# Substitutions in an antibody Fv against the trimethylamine corrinoid protein

The target was the B12-binding domain of the trimethylamine corrinoid protein from Methanosarcina barkeri.

Target sequence: LGTVAIGTIEGDIHSIGKDIVASMLNIAGFKVVDLGRDVPINTFVEKVKELKPQVVASSALMTTTMVNQIQIEEQLKEAGVRDQVKTMVGGAPVTQDWADKIGADIYGESANDAVAKVKAALNV

Starting Fv, numbered sequentially along each chain: VH: EVQLVQSGAEVKKPGSSVKVSCKASGGKFIYYVFSWVRQAPGQGLEWMGGILPIIDATNYAQKFQGRVTITADESTSTAYMELSSLRSEDTAVYYCARESILRLEKQKGAASWGQGTLVTVSS VL: NFMLTQPHSVSESPGKTVTISCTRSSGNIGSNDVYWYQQRPGSAPTTVIYRNTNRASGVPDRFSGSIDSSSNSASLTISGLKTEDEADYYCQSDTDDLVIKVFGGGTKLTVL

Structure prediction before any mutation:
């Protein structure tokens, strides 16, 4: 169905919510590349270049680490690959309004919502 | 080139309030931390508080807590600082400054400063 | 939070090198980014160094910033000193809060 690279954002060591999303995407038939937690921003960008995934996703569980999701958007643009990938954001403090403000393509409110929205974004 | 343009000088009476504006151009407004820093005659720079609009996070120096309010209006790209219960010792030049939160090497991370706003408090 | 201490004044002759220190009272100087500002009389401050060591646009390469963990300090070094460098210099540190900043007391540089 497509490839999803997913990790918890730099500065954030929480993994449970991200792991649930990763598992549910796998069950739904996506190839999931789990980057882990506390993932450096440049690693997200490097994996987009290397894997050419359909979706790159980041999770943040604190408002202070949520701000780092901005860096993914801006560094993908700087690298010239932003248009090659859909970005997805999620995590407890993350909202649809946040996703809109930073220019993320997908907001995953829950693991089920994330799977549904990834399918919709990729027309599968 | 980033530019910060502040509102004009003000003369105020003790006990009143002043609201200083700081209009920003260039860059995405909500991606900057805006700081308000004042300088009394012959004195150093004194941080009063600041705001990061994208998460609406504010903080104030303890000295000004309860008298200062800092806000931002994304639609006009303008940050504001309001200082109430003015005293003669509040006479100072009030500066806004902003710093991008972006970490890219090609992004200009240098703080930009407004031209300053003289606020004179006298009876 | 912590304090930043600068010398009140420094002086040096044209052509020489001066170093202005900025000592952090608690925690590690390297934990948060340090900035340096120049302020000439009657003017707004301008940024010389951002994020410890980066020169702002238009700043000559004779200006440099550094961090020294052993003395828990940041430094602004100006080589090839010119009379136009005479100004007040302030260090400022970020903190772990996204918004809170800490300023040093400022240093008056006199070029004799």
């Amino acid at each position: 169905l497509g490839t999803v690279a997913i990790g918890t954002i730099e500065g954030d060591i929480h993994s449970i919510g991200k792991d649930i999303v990763a598992s549910m995407l796998n069950i739904a038939g996506f190839k999931v590349v789990d980057l882990g937690r506390d993932v450096p921003i440049n690693t997200f960008v490097e994996k987009v270049k290397e894997l050419k995934p359909q979706v790159v996703a980041s999770s943040a569980l604190m408002t202070t680490t949520m701000v780092n999701q901005i860096q993914i958007e801006e560094q993908l643009k700087e690298a010239g690959v932003r248009d090659q990938v859909k970005t997805m954001v999620g995590g407890a403090p993350v909202t649809q309004d946040w996703a809109d403000k930073i220019g993320a393509d997908i907001y995953g409110e829950s693991a089920n919502d994330a799977v549904a929205k990834v399918k919709a974004a990729l027309n599968v | 080139e980033v530019q910060l343009v502040q509102s004009g000088a003000e003369v105020k009476k003790p006990g009143s309030s002043v609201k200083v504006s700081c209009k920003a151009s260039g860059g995405k407004f909500i991606y900057y931390v805006f700081s308000w820093v004042r300088q009394a005659p012959g004195q150093g720079l004194e941080w009063m508080g600041g705001i990061l609009p994208i998460i609406d996070a504010t903080n104030y120096a303890q000295k000004f807590q309860g008298r200062v309010t800092i806000t931002a209006d994304e639609s006009t790209s303008t940050a504001y600082m309001e200082l109430s219960s003015l005293r003669s010792e509040d006479t100072a030049v009030y500066y806004c400054a902003r710093e991008s939160i972006l970490r890219l090497e090609k992004q200009k991370g240098a703080a930009s400063w407004g031209q300053g706003t003289l606020v004179t408090v006298s009876s | 939070n912590f304090m930043l201490t600068q010398p009140h004044s420094v002086s040096e002759s044209p052509g020489k090198t001066v170093t202005i220190s900025c000592t952090r009272s608690s925690g590690n100087i390297g934990s948060n980014d340090v900035y340096w500002y120049q302020q000439r009389p009657g003017s707004a401050p301008t940024t010389v160094i951002y994020r410890n060591t980066n020169r702002a646009s238009g700043v000559p390469d004779r200006f440099s910033g550094s961090i020294d963990s052993s003395s828990n300090s940041a430094s602004l070094t100006i080589s090839g000193l010119k009379t136009e460098d005479e100004a007040d210099y302030y260090c400022q540190s970020d903190t772990d809060d996204l918004v809170i900043k800490v300023f040093g007391g400022g240093t008056k540089l006199t070029v004799l």

Every structure and binding outcome here was predicted from a model of the interface, and none was measured.

1. After VH Ile54Val, the predicted affinity for the target was higher. This CDR-H2 residue lay against target Ile70 and Trp98 both before and after, so the contacts alone did not explain the gain. Valine, still branched and hydrophobic but one carbon smaller, may have fitted more comfortably. The mutant became the parent sequence.

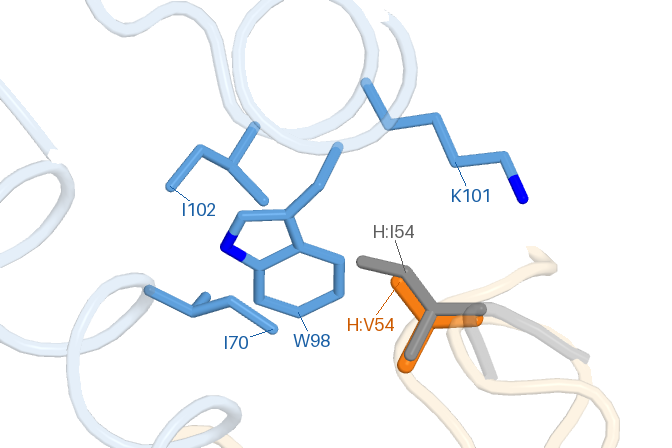
VH Ile54Val, with the old side chain in gray, the new one in orange, and target Ile70, Trp98, Lys101 and Ile102 in blue. Only one of the repeated predictions is pictured each time, with dashes for its possible hydrogen bonds; some don't hold up in repeat predictions, and the text doesn't count them.

2. Honestly, the VH Leu102Lys mutant looked like a large step backward in predicted binding. The CDR-H3 leucine had rested against target Glu74, and with lysine the complex could not be modeled reliably. Lysine might seem a natural partner for glutamate, but the position probably depended on nonpolar packing. Leucine stayed.

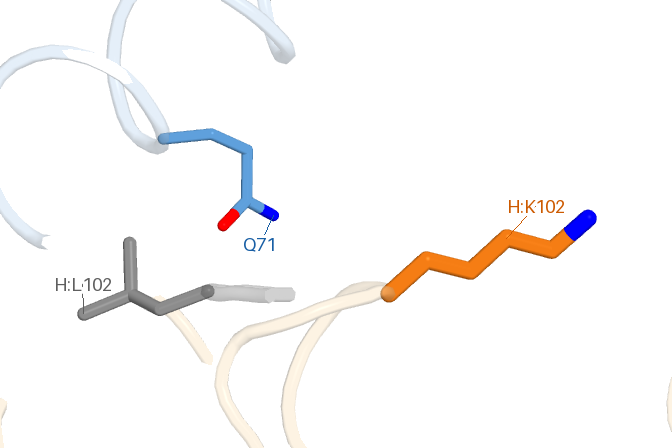
VH Leu102Lys near target Gln71, with the old binder superimposed on the new pose.

3. As for VH Ile101Ser, the binder ended up with far worse predicted binding. The CDR-H3 isoleucine had hydrogen-bonded to target Gln71 through its backbone, whereas the mutant had no dependable placement. Serine offers the same backbone groups, so the hydrophobic side chain presumably helped hold the loop in shape. Isoleucine was retained.

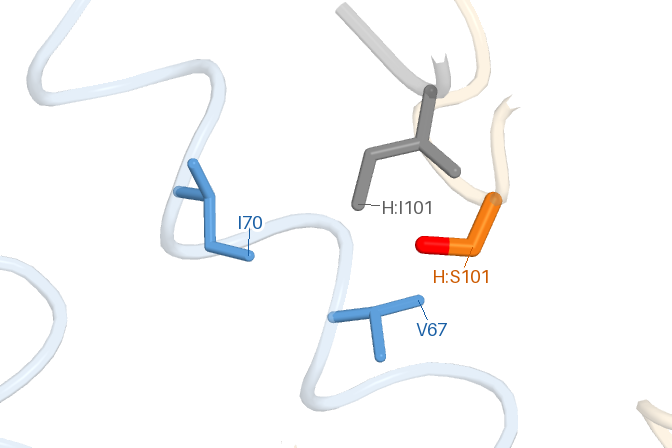
VH Ile101Ser with target Val67 and Ile70.

4. The predicted consequence of VL Leu98Trp was preserved binding. In the parent sequence, this CDR-L3 leucine touched target Val67. Tryptophan kept that contact, leaned on target Thr64 and hydrogen-bonded to its backbone. The site seemed to have room for a larger ring without rewarding it, and the substitution was dropped.

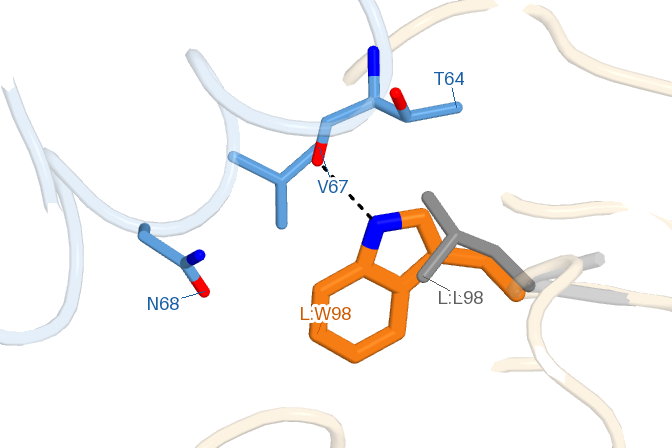
VL Leu98Trp beside target Thr64, Val67 and Asn68.

5. After VL Ile100Ala, the computed affinity was higher. Neither residue made a persistent contact with the target from this CDR-L3 position, so the cause was unclear. Removing bulk may have let the neighboring loops settle better. The substitution joined VH Val54 in the parent sequence.

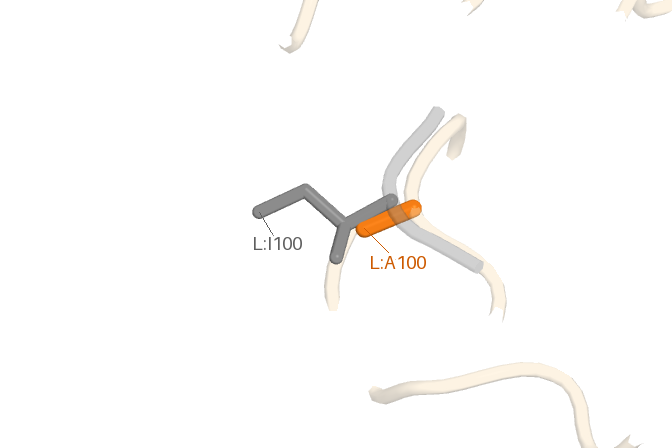
VL Ile100Ala, with no target residue close enough to draw.

6. The VH Arg103Leu mutant honestly looked like a major setback for modeled binding. The CDR-H3 arginine had made backbone hydrogen bonds to target Gln71 and Gln75; leucine kept only the first, while packing against Gln71. Elsewhere, VH Tyr31 lost target Glu74, VL Leu98 lost target Thr64, and VH Val54 lost a backbone hydrogen bond it had by then formed with target Lys101. Such scattered losses suggested that the Fv had shifted. Arginine stayed.

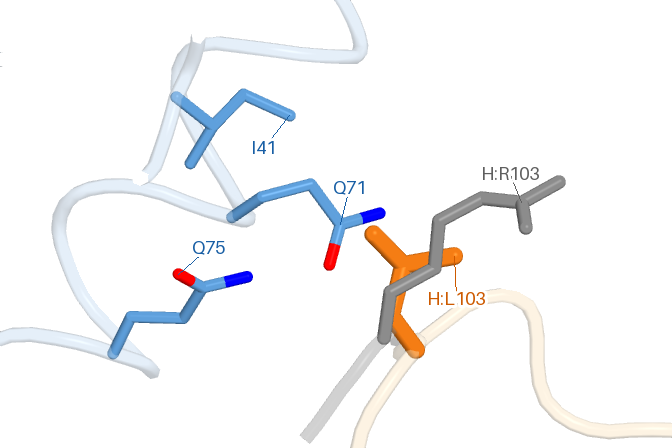
VH Arg103Leu with target Ile41, Gln71 and Gln75.

7. As for VH Lys106Arg, the binder was predicted to bind about as well as before. The CDR-H3 lysine had a backbone hydrogen bond to target Glu78, while arginine found no lasting contact. VH Tyr31 and VL Leu98 again lost target Glu74 and Thr64, respectively, so those losses alone probably did not explain the previous mutant. The parent sequence was unchanged.

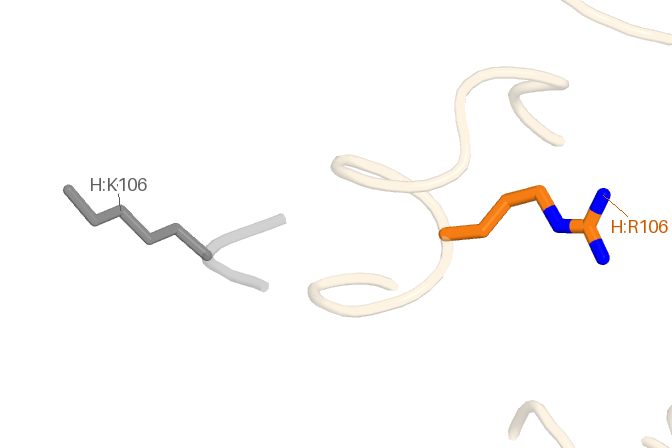
VH Lys106Arg, with the old binder superimposed on the new pose and no target residue close enough to draw.

8. The consequence of VH Lys106Ser was strengthened binding in the model. Serine kept the backbone hydrogen bond to target Glu78 and added one from its side chain. A short hydroxyl apparently met this glutamate better than a long, flexible lysine or arginine did, despite their complementary charge. Serine was carried forward.

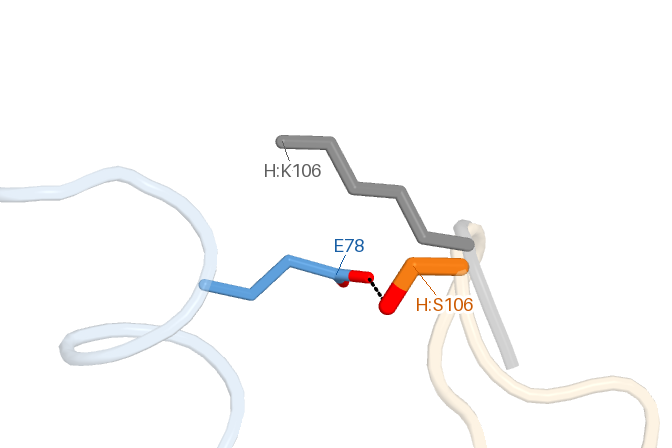
VH Lys106Ser beside target Glu78.

9. After VH Glu105Lys, the expected affinity was about the same. Both residues hydrogen-bonded to target Glu78 through the CDR-H3 backbone. That a charge reversal beside an acidic residue mattered so little suggested a minor role for this side chain. Glutamate was kept.

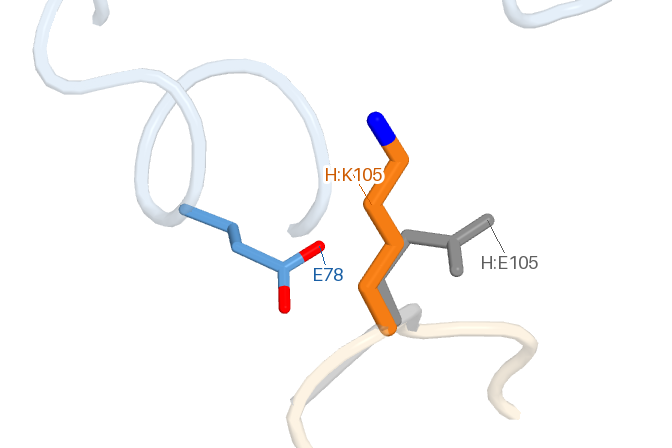
VH Glu105Lys beside target Glu78.

10. Honestly, the VH Val54Ile mutant, a reversion, looked like a step backward in computed affinity. Isoleucine still met target Ile70 and Trp98 but lacked valine's backbone hydrogen bond to target Lys101, and the VH Ser106 side chain lost its bond to target Glu78. The extra carbon may have altered how the Fv was seated, consistent with the first mutant. Valine stayed.

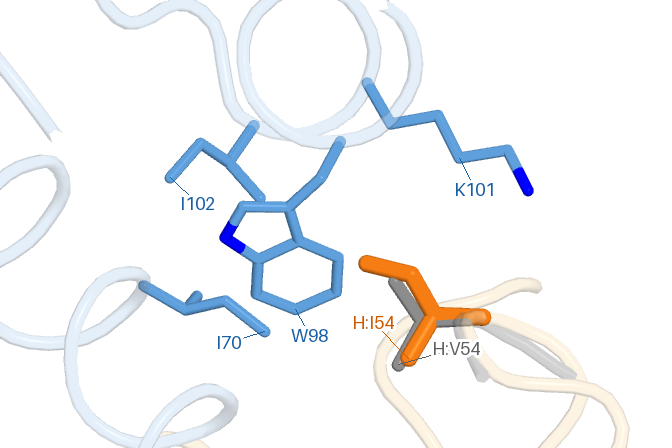
VH Val54Ile among target Ile70, Trp98, Lys101 and Ile102.

11. As for VH Glu105Pro, the binder ended up with much the same predicted affinity. The backbone hydrogen bond to target Glu78 disappeared, and proline, which has no amide hydrogen to donate, only grazed that residue. Either the bond was worth little or a stiffer loop made up for it. Proline was not adopted.

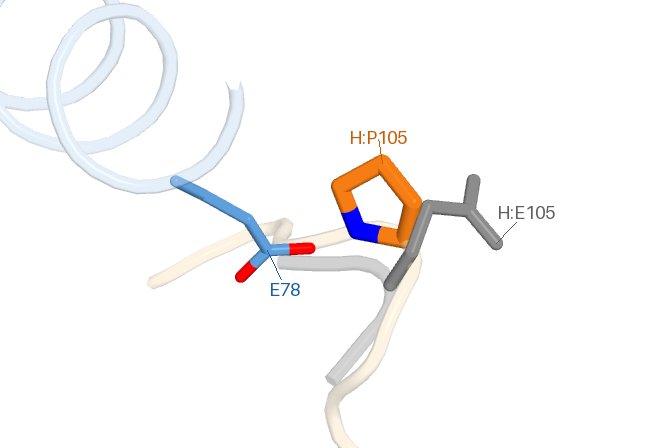
VH Glu105Pro beside target Glu78.

12. The modeled consequence of VH Gln107Met was preserved binding. Neither the polar glutamine nor the nonpolar methionine engaged the target consistently, so this part of CDR-H3 probably lay outside the interface. The parent sequence kept glutamine.

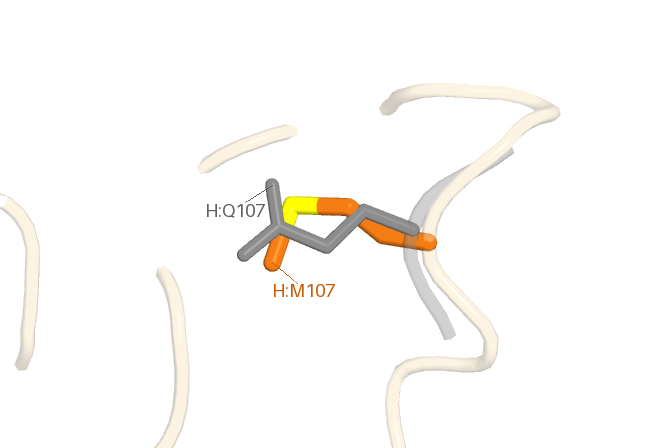
VH Gln107Met, with no target residue near enough to show.

13. After VH Gln107Tyr, the predicted affinity was essentially the same. Like glutamine, the aromatic ring found no stable partner on the target, which supported the idea that added bulk here had nothing to reach. Glutamine again stayed.

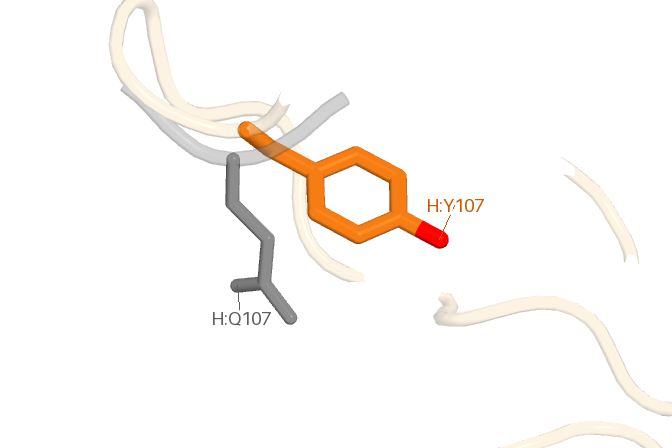
VH Gln107Tyr, with no target residue near enough to show.

14. The VH Val54Ser mutant honestly looked like a long step backward in predicted binding. Serine still touched target Trp98 but lost the packing against target Ile70 and the backbone bond to target Lys101. Next door, VH Ile55 traded target Val67 for Met66. With isoleucine apparently too large and serine too small or too polar, this hydrophobic patch seemed to demand a close fit. Valine was retained.

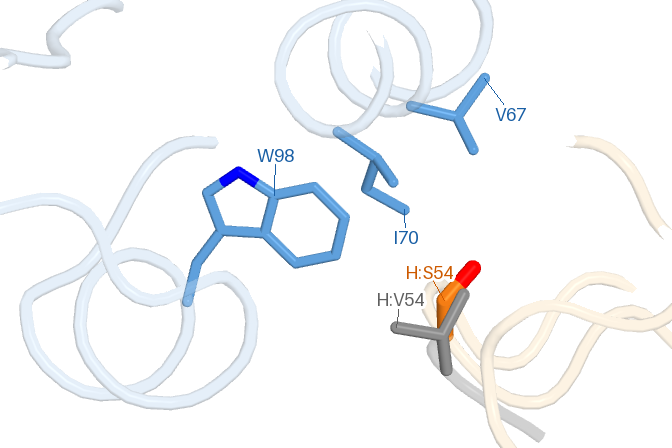
VH Val54Ser with target Val67, Ile70 and Trp98.

15. As for VH Glu105Asn, the binder was expected to bind about as well as before. Asparagine preserved the backbone hydrogen bond to target Glu78. Acidic, basic, neutral and cyclic residues had now all performed alike here, and the parent sequence stood.

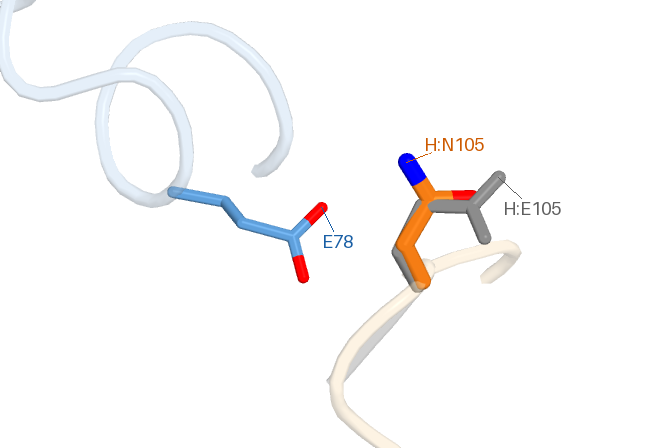
VH Glu105Asn beside target Glu78.

16. The predicted consequence of VH Arg103His was weakened binding. In the current parent sequence, arginine formed a salt bridge with target Glu10, lay along target Gln71, and made backbone hydrogen bonds to target Gln71 and Gln75. Histidine kept only the backbone bonds, although VH Leu102 gained contact with target Ile70. Being shorter and mostly uncharged, it probably could not replace arginine's reach and charge, so arginine stayed.

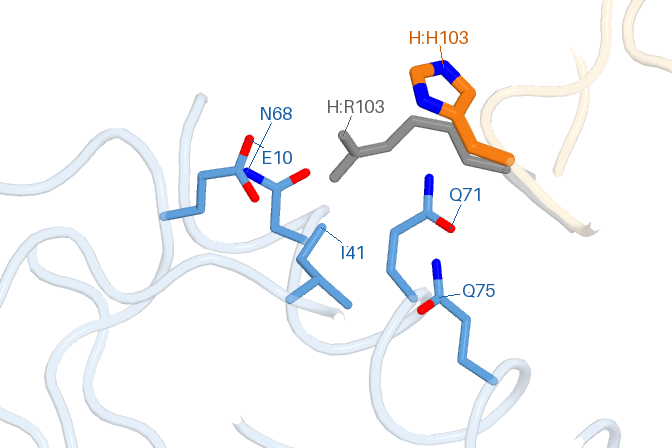
VH Arg103His with target Glu10, Ile41, Asn68, Gln71 and Gln75.

The best design combined VH Ile54Val, VH Lys106Ser and VL Ile100Ala. It was predicted to bind far better than the starting Fv, and its interface was modeled with confidence.

Final Fv: VH: EVQLVQSGAEVKKPGSSVKVSCKASGGKFIYYVFSWVRQAPGQGLEWMGGILPVIDATNYAQKFQGRVTITADESTSTAYMELSSLRSEDTAVYYCARESILRLESQKGAASWGQGTLVTVSS VL: NFMLTQPHSVSESPGKTVTISCTRSSGNIGSNDVYWYQQRPGSAPTTVIYRNTNRASGVPDRFSGSIDSSSNSASLTISGLKTEDEADYYCQSDTDDLVAKVFGGGTKLTVL

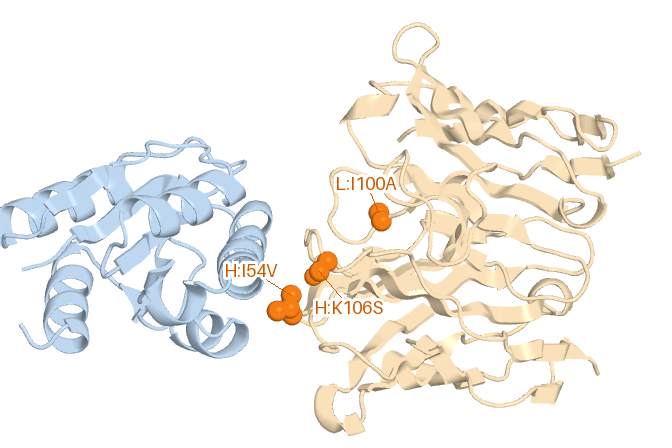
The whole final complex, with the target in pale blue, the binder in pale orange, and side chains that differ from the start as orange spheres.

On this largely helical site, the predictions favored closely fitted hydrophobic residues in CDR-H2: VH Val54 against target Ile70 and Trp98, with VH Ile55 alongside on target Thr63, Val67 and Trp98. VL Leu98 covered target Thr64 and Val67, where tryptophan did no better. VH Tyr31 rested on target Ile70 and Glu74, and VH Lys28 hydrogen-bonded to the backbone of target Lys101, although neither they nor VH Ile55 were varied.

In CDR-H3, the models favored hydrophobic VH Ile101 and Leu102 beside target Gln71 and Glu74, a long, positive VH Arg103 reaching target Glu10, and a small hydroxyl at VH Ser106 for target Glu78. The loop's backbone bonded to target Gln71, Gln75 and Glu78, while the untested VH Leu104 lay across the same helix. Away from direct contact, alanine was preferred to isoleucine at VL position 100.

The changes to avoid, by these predictions, were isoleucine or serine at VH 54, serine at VH 101, lysine at VH 102, and leucine or histidine at VH 103. VH 105 and 107 tolerated every substitution tried without benefit, and simply placing a positive charge near a target glutamate was not enough to improve predicted binding.